Q: How can a small protein grip a surface where greasy side chains lie among charged ones, covering the first without stranding the second? That is the problem posed by the KH type-2 domain of GTPase Era from Lactobacillus delbrueckii subsp. bulgaricus.

The target sequence is: IREQILRLTDQEVPHSTAVWVDQMNQRINGKLQIDATIFVEKDGQKRIIIGQRGSMIKQIGMRSRKEIENLLGEKVNLKLWVKVRR

The starting design, a 94-residue minibinder, is: QKAYSAAALVEALSSEDSEEHIRLLLAAHAALDGVVAETVKDPEEIESVISFLEKIEEIVDELAASASEENRRTLRKASRFIRRAIRRLERKLS

A model of the two together, with the target as the first chain:
Amino acid sequence: IREQILRLTDQEVPHSTAVWVDQMNQRINGKLQIDATIFVEKDGQKRIIIGQRGSMIKQIGMRSRKEIENLLGEKVNLKLWVKVRR
Amino acid sequence: QKAYSAAALVEALSSEDSEEHIRLLLAAHAALDGVVAETVKDPEEIESVISFLEKIEEIVDELAASASEENRRTLRKASRFIRRAIRRLERKLS
Repeated sequence: IREQILRLTDQEVPHSTAVWVDQMNQRINGKLQIDATIFVEKDGQKRIIIGQRGSMIKQIGMRSRKEIENLLGEKVNLKLWVKVRR
Repeated sequence: QKAYSAAALVEALSSEDSEEHIRLLLAAHAALDGVVAETVKDPEEIESVISFLEKIEEIVDELAASASEENRRTLRKASRFIRRAIRRLERKLS
């Protein structure tokens, strides 16, 4: 499994937005804890991801949590961060 | 510290030997990448994101082919979610 994943990623496609799962697989109060960071290249992209009054990042978080719960069949607590990186 | 979603996924999976942890990582990445991808509006960036999502779908499908039945079900769901995200992005281009 690991070897096949490595072969596929030799064809990396660079893009301006990247997702990094910082921590997971720890269950707290019956919920899987997932911490993730969204990296963008520019401040303008960060503003888009956050949205007015944080509305976009809140929607991203709620939609992502629900989809993860749907995929896994268990409850999830999701924390998201947005950082700018070159 | 360079972080692309594919590179982050490979690094995380390299440190995990458990099929359960791999399933969790793939589900989290598929969901986050798919949801974040839908926020992109620049046509050139949308094409790049579609290419990226197609690579993620390919990885997920390959792992599903060798997974246990329970993990295969989760991986197939992730693949369908990614394909739906790709279709939504393609509609933005037309």

A: Every structure and binding outcome here is a prediction, with no measured affinity behind it. Each variant is built on the running best and compared with it, and only improvements are kept. Residues belong to the binder unless marked as the target's.

Q: Take E45->D, K55->R and K77->L. E45 hydrogen-bonds to target S16, K55 meets target Q11 and V13, and K77 rests on target L71. Are these likely to hurt the interaction?

A: Yes, they likely hurt it badly. No reliable bound arrangement emerges. The shorter aspartate may fall short of target S16, but any of the three could be responsible.

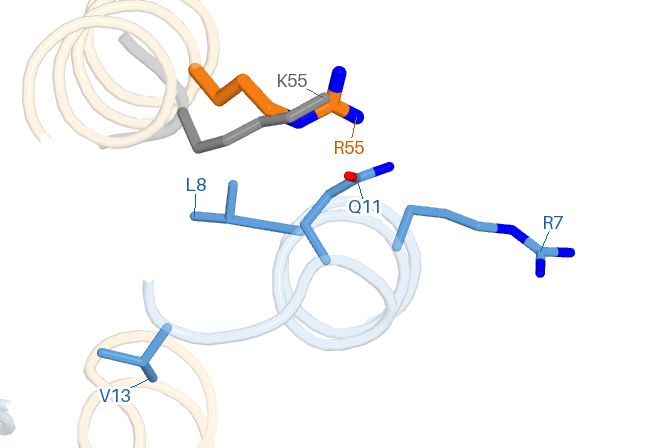
K55->R near target R7, L8, Q11 and V13, with the old side chain gray, the new one orange and target residues blue. Throughout, dashed lines are the polar contacts of just the one model drawn; some don't hold up in repeat predictions, and the text doesn't count them.

Q: S5 lies against target A18, and L25 against target V21 and M24. Would you expect S5->I with L25->V to loosen the hold?

A: Yes, the predicted hold loosens greatly, and the binder finds no convincing position. Valine has less reach than leucine and suits a helix less well, which may contribute.

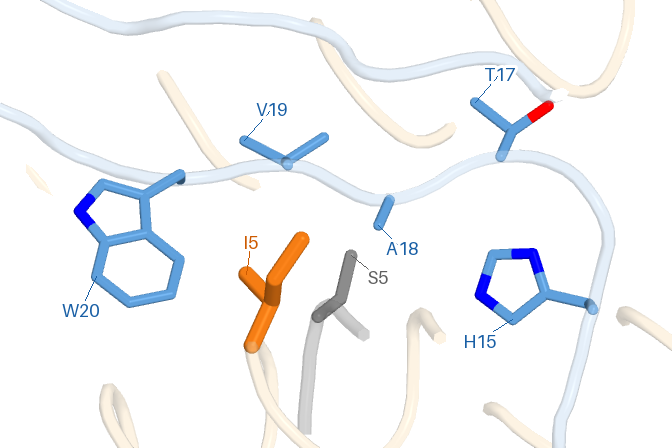
S5->I laid onto the earlier design's pose, near target H15, A18 and W20.

Q: R23 touches target L72, and L24 touches target M24, L32 and L72. Are R23->V and L24->R gain-of-affinity substitutions?

A: Yes, together they improve predicted affinity greatly, giving a new running best. V23 makes no lasting contact. R24 keeps the leucine's partners, hydrogen-bonds to target Q26 and forms a salt bridge with target E74. Arginine plausibly fits because its hydrocarbon stem covers the greasy patch while its tip reaches the polar rim.

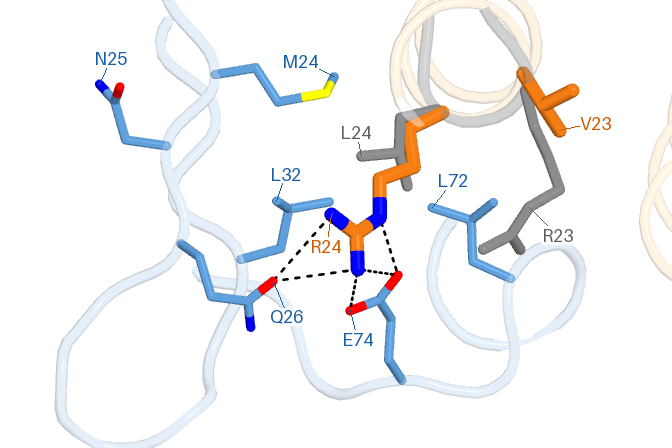
L24->R and R23->V with target M24, Q26, L32, L72 and E74.

Q: L32 sits against target V19, S64 and L78, and F81 against target E67. Where does the L32->F, F81->L variant land relative to the running best?

A: Far below it in the predictions. F32 additionally reaches target A36, I68 and L80, and L81 adds target L71, but R24 leaves target L32. The ring may be too bulky, disturbing packing nearby.

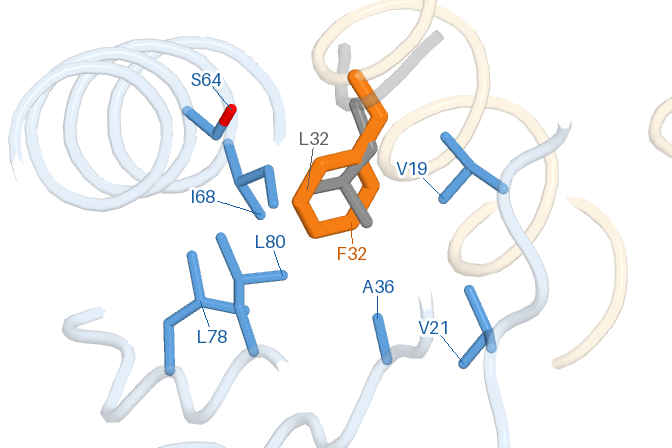
L32->F among target V19, A36, S64, I68, L78 and L80.

Q: L25 covers target V21 and M24, A28 grazes those and target I34 and I68, and K77 contacts target N70 and L71. Is binding lower or higher after L25->F, A28->K and K77->S?

A: Predicted binding is much lower, with no dependable complex. Forcing a long, charged lysine into hydrophobic surroundings is a plausible cause, though not isolated.

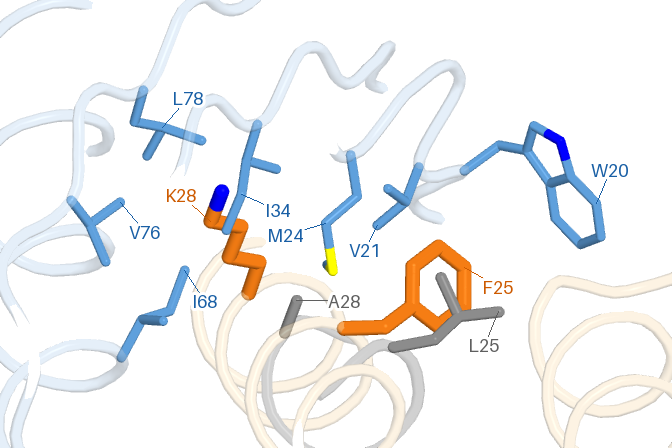
A28->K and L25->F laid onto the earlier design's pose, near target V21, M24, I34 and I68.

Q: R24 spans the greasy patch and its rim, and K55 hydrogen-bonds to target Q11. Would R24->T with K55->R make a stronger or weaker binder?

A: Weaker, as modelled. T24 retains only target M24. R55 gains a salt bridge with target D10 and a bond to the backbone of target L8, apparently too little compensation.

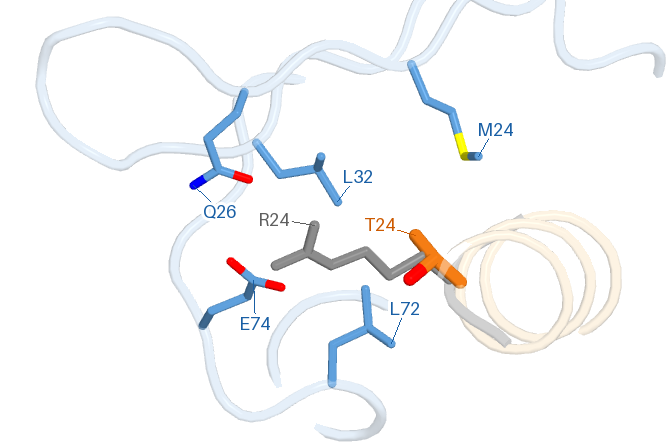
R24->T with target M24, Q26, L32, L72 and E74.

Q: A27 nestles against target L71 and L72, and H29 against target W20 and V21. Are A27->Q and H29->A likely to hurt?

A: Yes, severely: no trustworthy complex is predicted. Glutamine brings a polar group to the leucines, while alanine removes a ring from the target's strand. Either could be costly.

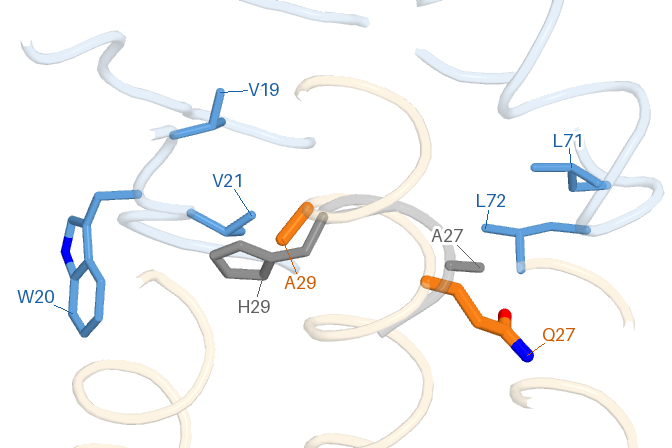
H29->A and A27->Q with target W20, V21, L71 and L72.

Q: V49 has no consistent contact with the target. Would you expect V49->F to loosen the hold?

A: No, it tightens the predicted hold and joins the running best. F49 reaches target T17, although K55 loses its bond to target Q11. This substitution comes alone, so it earns the credit; the ring probably spans a gap that valine cannot.

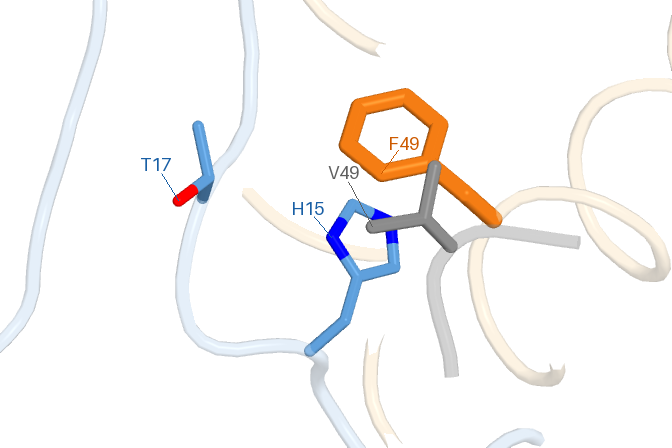
V49->F beside target H15 and T17.

Q: A7 touches target T9, and R24 still holds its patch and rim. Do A7->L and R24->I bring a gain of affinity?

A: No, predicted affinity falls sharply, without a credible bound position. Isoleucine cannot make arginine's polar bonds, and leucine might crowd target T9.

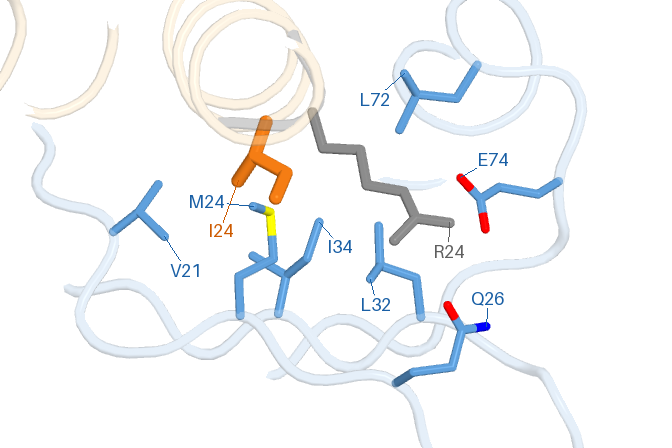
R24->I laid onto the earlier design's pose, near target M24, Q26, L72 and E74.

Q: Y4 meets target A18 and R85, S5 brushes target E12, and A31 meets target E67 and I68. Where does the Y4->F, S5->E, A31->T variant land?

A: Below the running best, as computed. E5 hydrogen-bonds to target H15 and V19, and T31 adds target S64, but F4 disengages and A27 leaves target L71 and L72. Threonine's extra bulk may lift that stretch of helix.

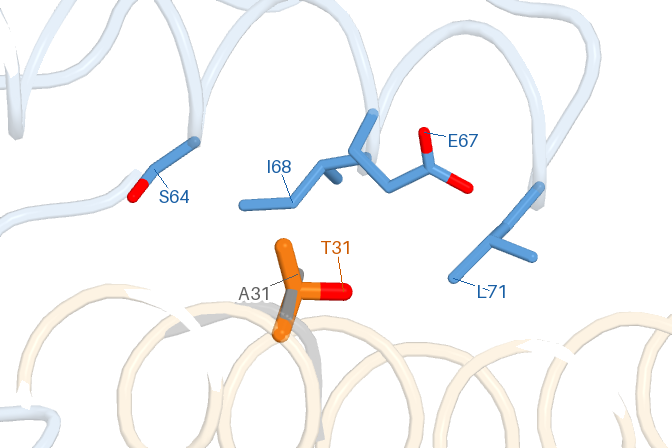
A31->T among target S64, E67, I68 and L71.

Q: V10 contacts target I5 and L6, while H21 skims target M24. Is binding lower or higher after V10->I and H21->E?

A: Neither; predicted binding is essentially the same, so the running best stands. I10 keeps target I5 and trades target L6 for target L8 and T9, while E21 has no lasting partner. Both positions may have some latitude.

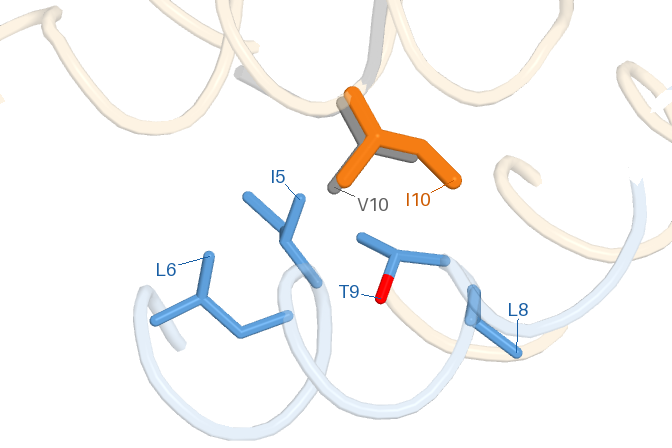
V10->I with target I5, L6, L8 and T9.

Q: H29 lies on target W20 and V21, and T74 only grazes target L71 and L72. Would H29->L with T74->F give a stronger or weaker binder?

A: Much weaker, by prediction. F74 settles on target L72, but L29 loses target W20, and K77 loses its bond to the backbone of target L71. Histidine's flat ring may suit the tryptophan better than leucine does.

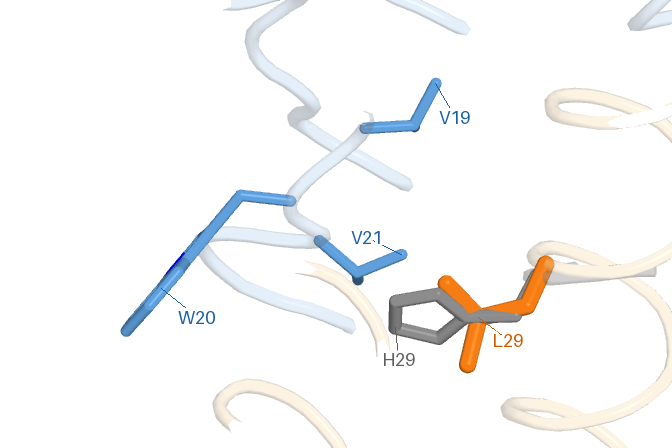
H29->L beside target V19, W20 and V21.

Q: L9 brushes target W20, A28 brushes target V21, I34 and I68, and F49 rests on target T17. Are L9->I, A28->G and F49->M likely to hurt?

A: Yes, they likely do. I9 loses contact, G28 skims only target I68, and M49 turns to target H15. Glycine may also destabilize the helix.

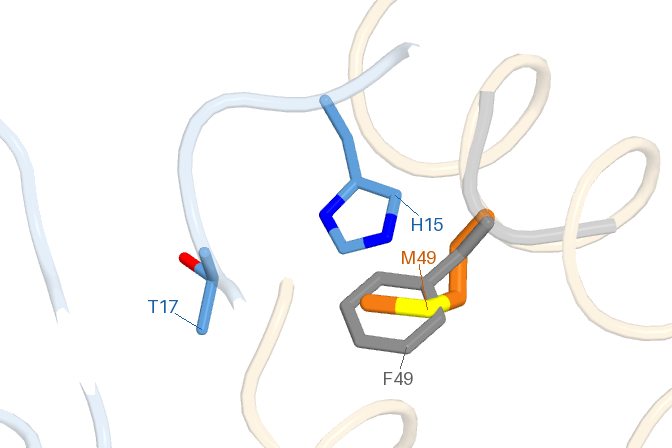
F49->M beside target H15 and T17.

Q: A8 lightly touches target W20, and R24 bonds to target Q26 and E74. Would you expect A8->E with R24->L to loosen the hold?

A: Yes, the modelled hold loosens. E8 finds no partner, and L24 keeps only target M24 and L72. Along with the threonine and isoleucine variants, this suggests that arginine's polar tip matters, although each includes another substitution.

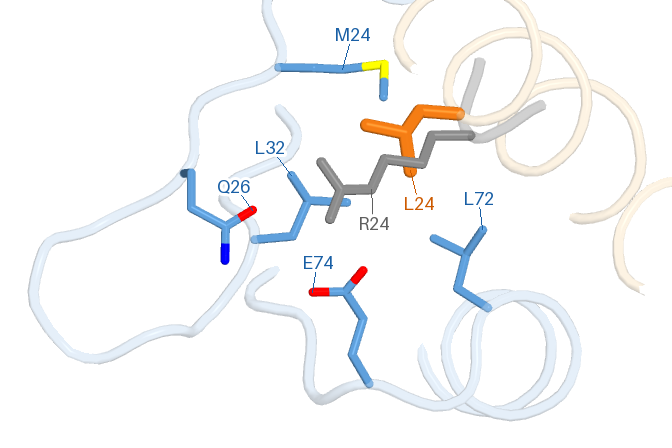
R24->L with target M24, Q26, L32, L72 and E74.

Q: L25 touches target V21, and V40 makes no regular contact. Do L25->Y and V40->T bring a gain of affinity?

A: No, they reduce predicted affinity. T40 remains unengaged. Y25 adds target M24, but R24 loses target Q26 and L32 and approaches the like charge of target R27. The ring may displace its neighbor.

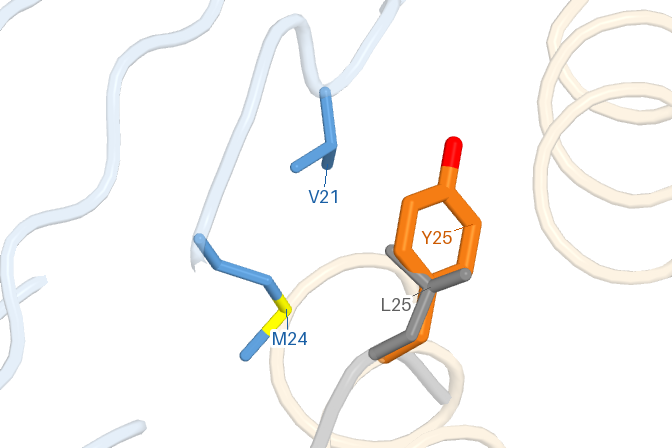
L25->Y against target V21 and M24.

Q: A8 grazes target W20, F49 meets target T17, and K77 hydrogen-bonds to the backbone of target N70 and L71. Where does the A8->L, F49->H, K77->V variant land?

A: Far below the running best in the predictions. The binder shifts: L8 skims target I5 and L8, H49 moves to target H15, and Y4 loses its partners. V77 still touches target L71 but cannot donate lysine's hydrogen bonds, perhaps releasing an anchor.

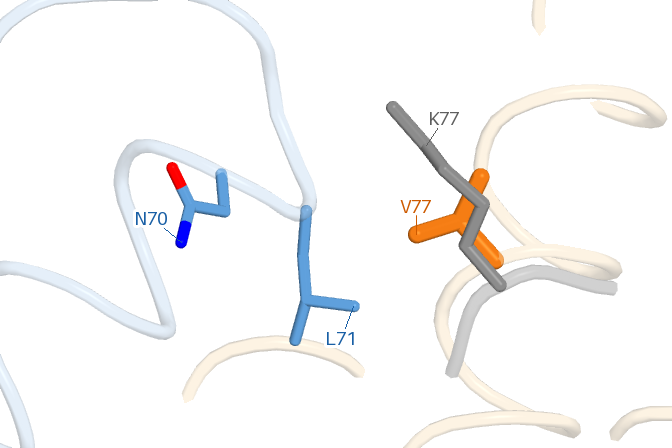
K77->V beside target N70 and L71.

Q: A27 contacts target L71 and L72, T39 target I49 and I60, and F81 target E67. Is binding lower or higher after A27->V, T39->V and F81->Y?

A: Predicted binding is higher, and all three are carried forward. V27 adds target I68, V39 lies on target M56 and I60, and Y81 adds target L71, though E38 loses its salt bridge with target R63. Compact nonpolar groups plausibly suit these greasy helices, but individual contributions are unresolved.

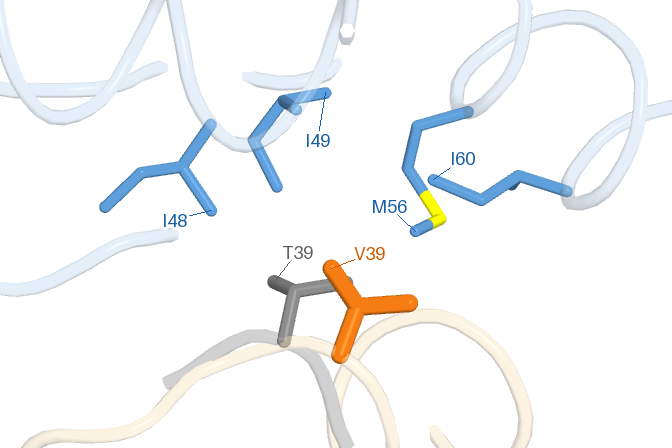
T39->V among target I48, I49, M56 and I60.

Q: A12 has no stable contact, and D33 hardly reaches target V19. Would A12->R with D33->A make a stronger or weaker binder?

A: Stronger, as predicted, and both are kept. R12 lies against target W20 and hydrogen-bonds to the backbone of target V21, as H29 now does too. A33 still only grazes target V19. Arginine may again be supplying both packing and polar bonds, while removing a charge beside valine could also help.

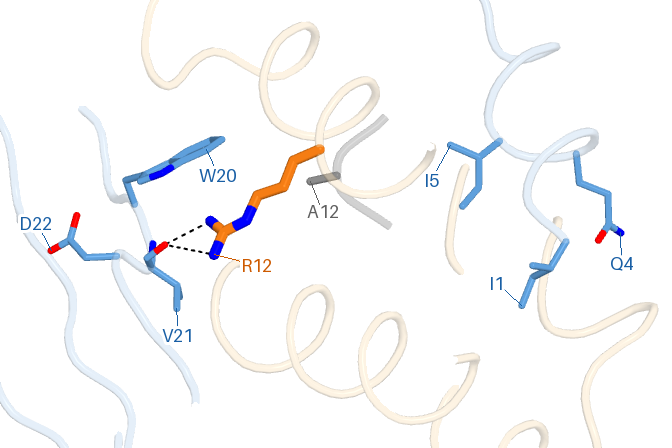
A12->R near target W20, V21 and D22.

Q: Which design is best overall?

A: This last one, predicted to bind far better than the start, with a confidently modelled interface. It carries A12->R, R23->V, L24->R, A27->V, D33->A, T39->V, V49->F and F81->Y.

Its sequence is: QKAYSAAALVERLSSEDSEEHIVRLLVAHAALAGVVAEVVKDPEEIESFISFLEKIEEIVDELAASASEENRRTLRKASRYIRRAIRRLERKLS

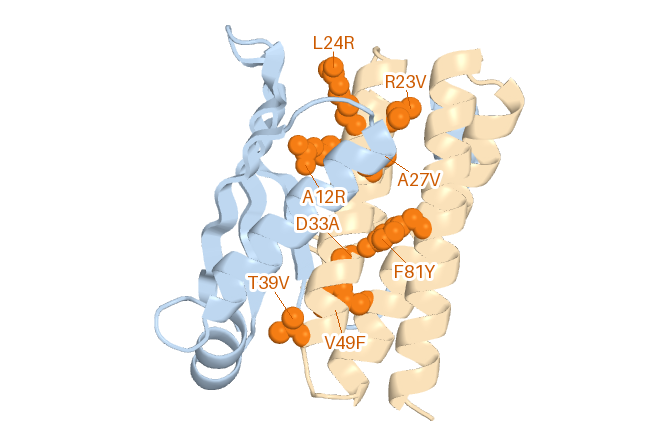
The final complex, with the target pale blue, the binder pale orange and side chains that differ from the start as orange spheres.

Q: What does this target want from a binder?

A: The predictions favor a mostly nonpolar central helix, with L25, V27, A31, L32, V35, V36 and V39 covering target V19, V21, M24, I38, M56, I60, I68, L71 and L72. V10, L13 and L63 cover target I5, and a large ring at position 49 reaches target T17. At the borders, they favor side chains that both pack and hydrogen-bond: R24 toward target Q26 and E74, R12 and H29 at target W20 and V21, and K77 at the backbone of target N70 and L71.

They disfavor variants that put aromatic rings at 25 or 32, glutamine at 27, lysine or glycine at 28, or residues lacking polar reach at 24, 29 or 77. Those substitutions all come with others, so the individual warnings are inferences. Above all, the predictions argue against extra bulk that gains contacts while dislodging its neighbors.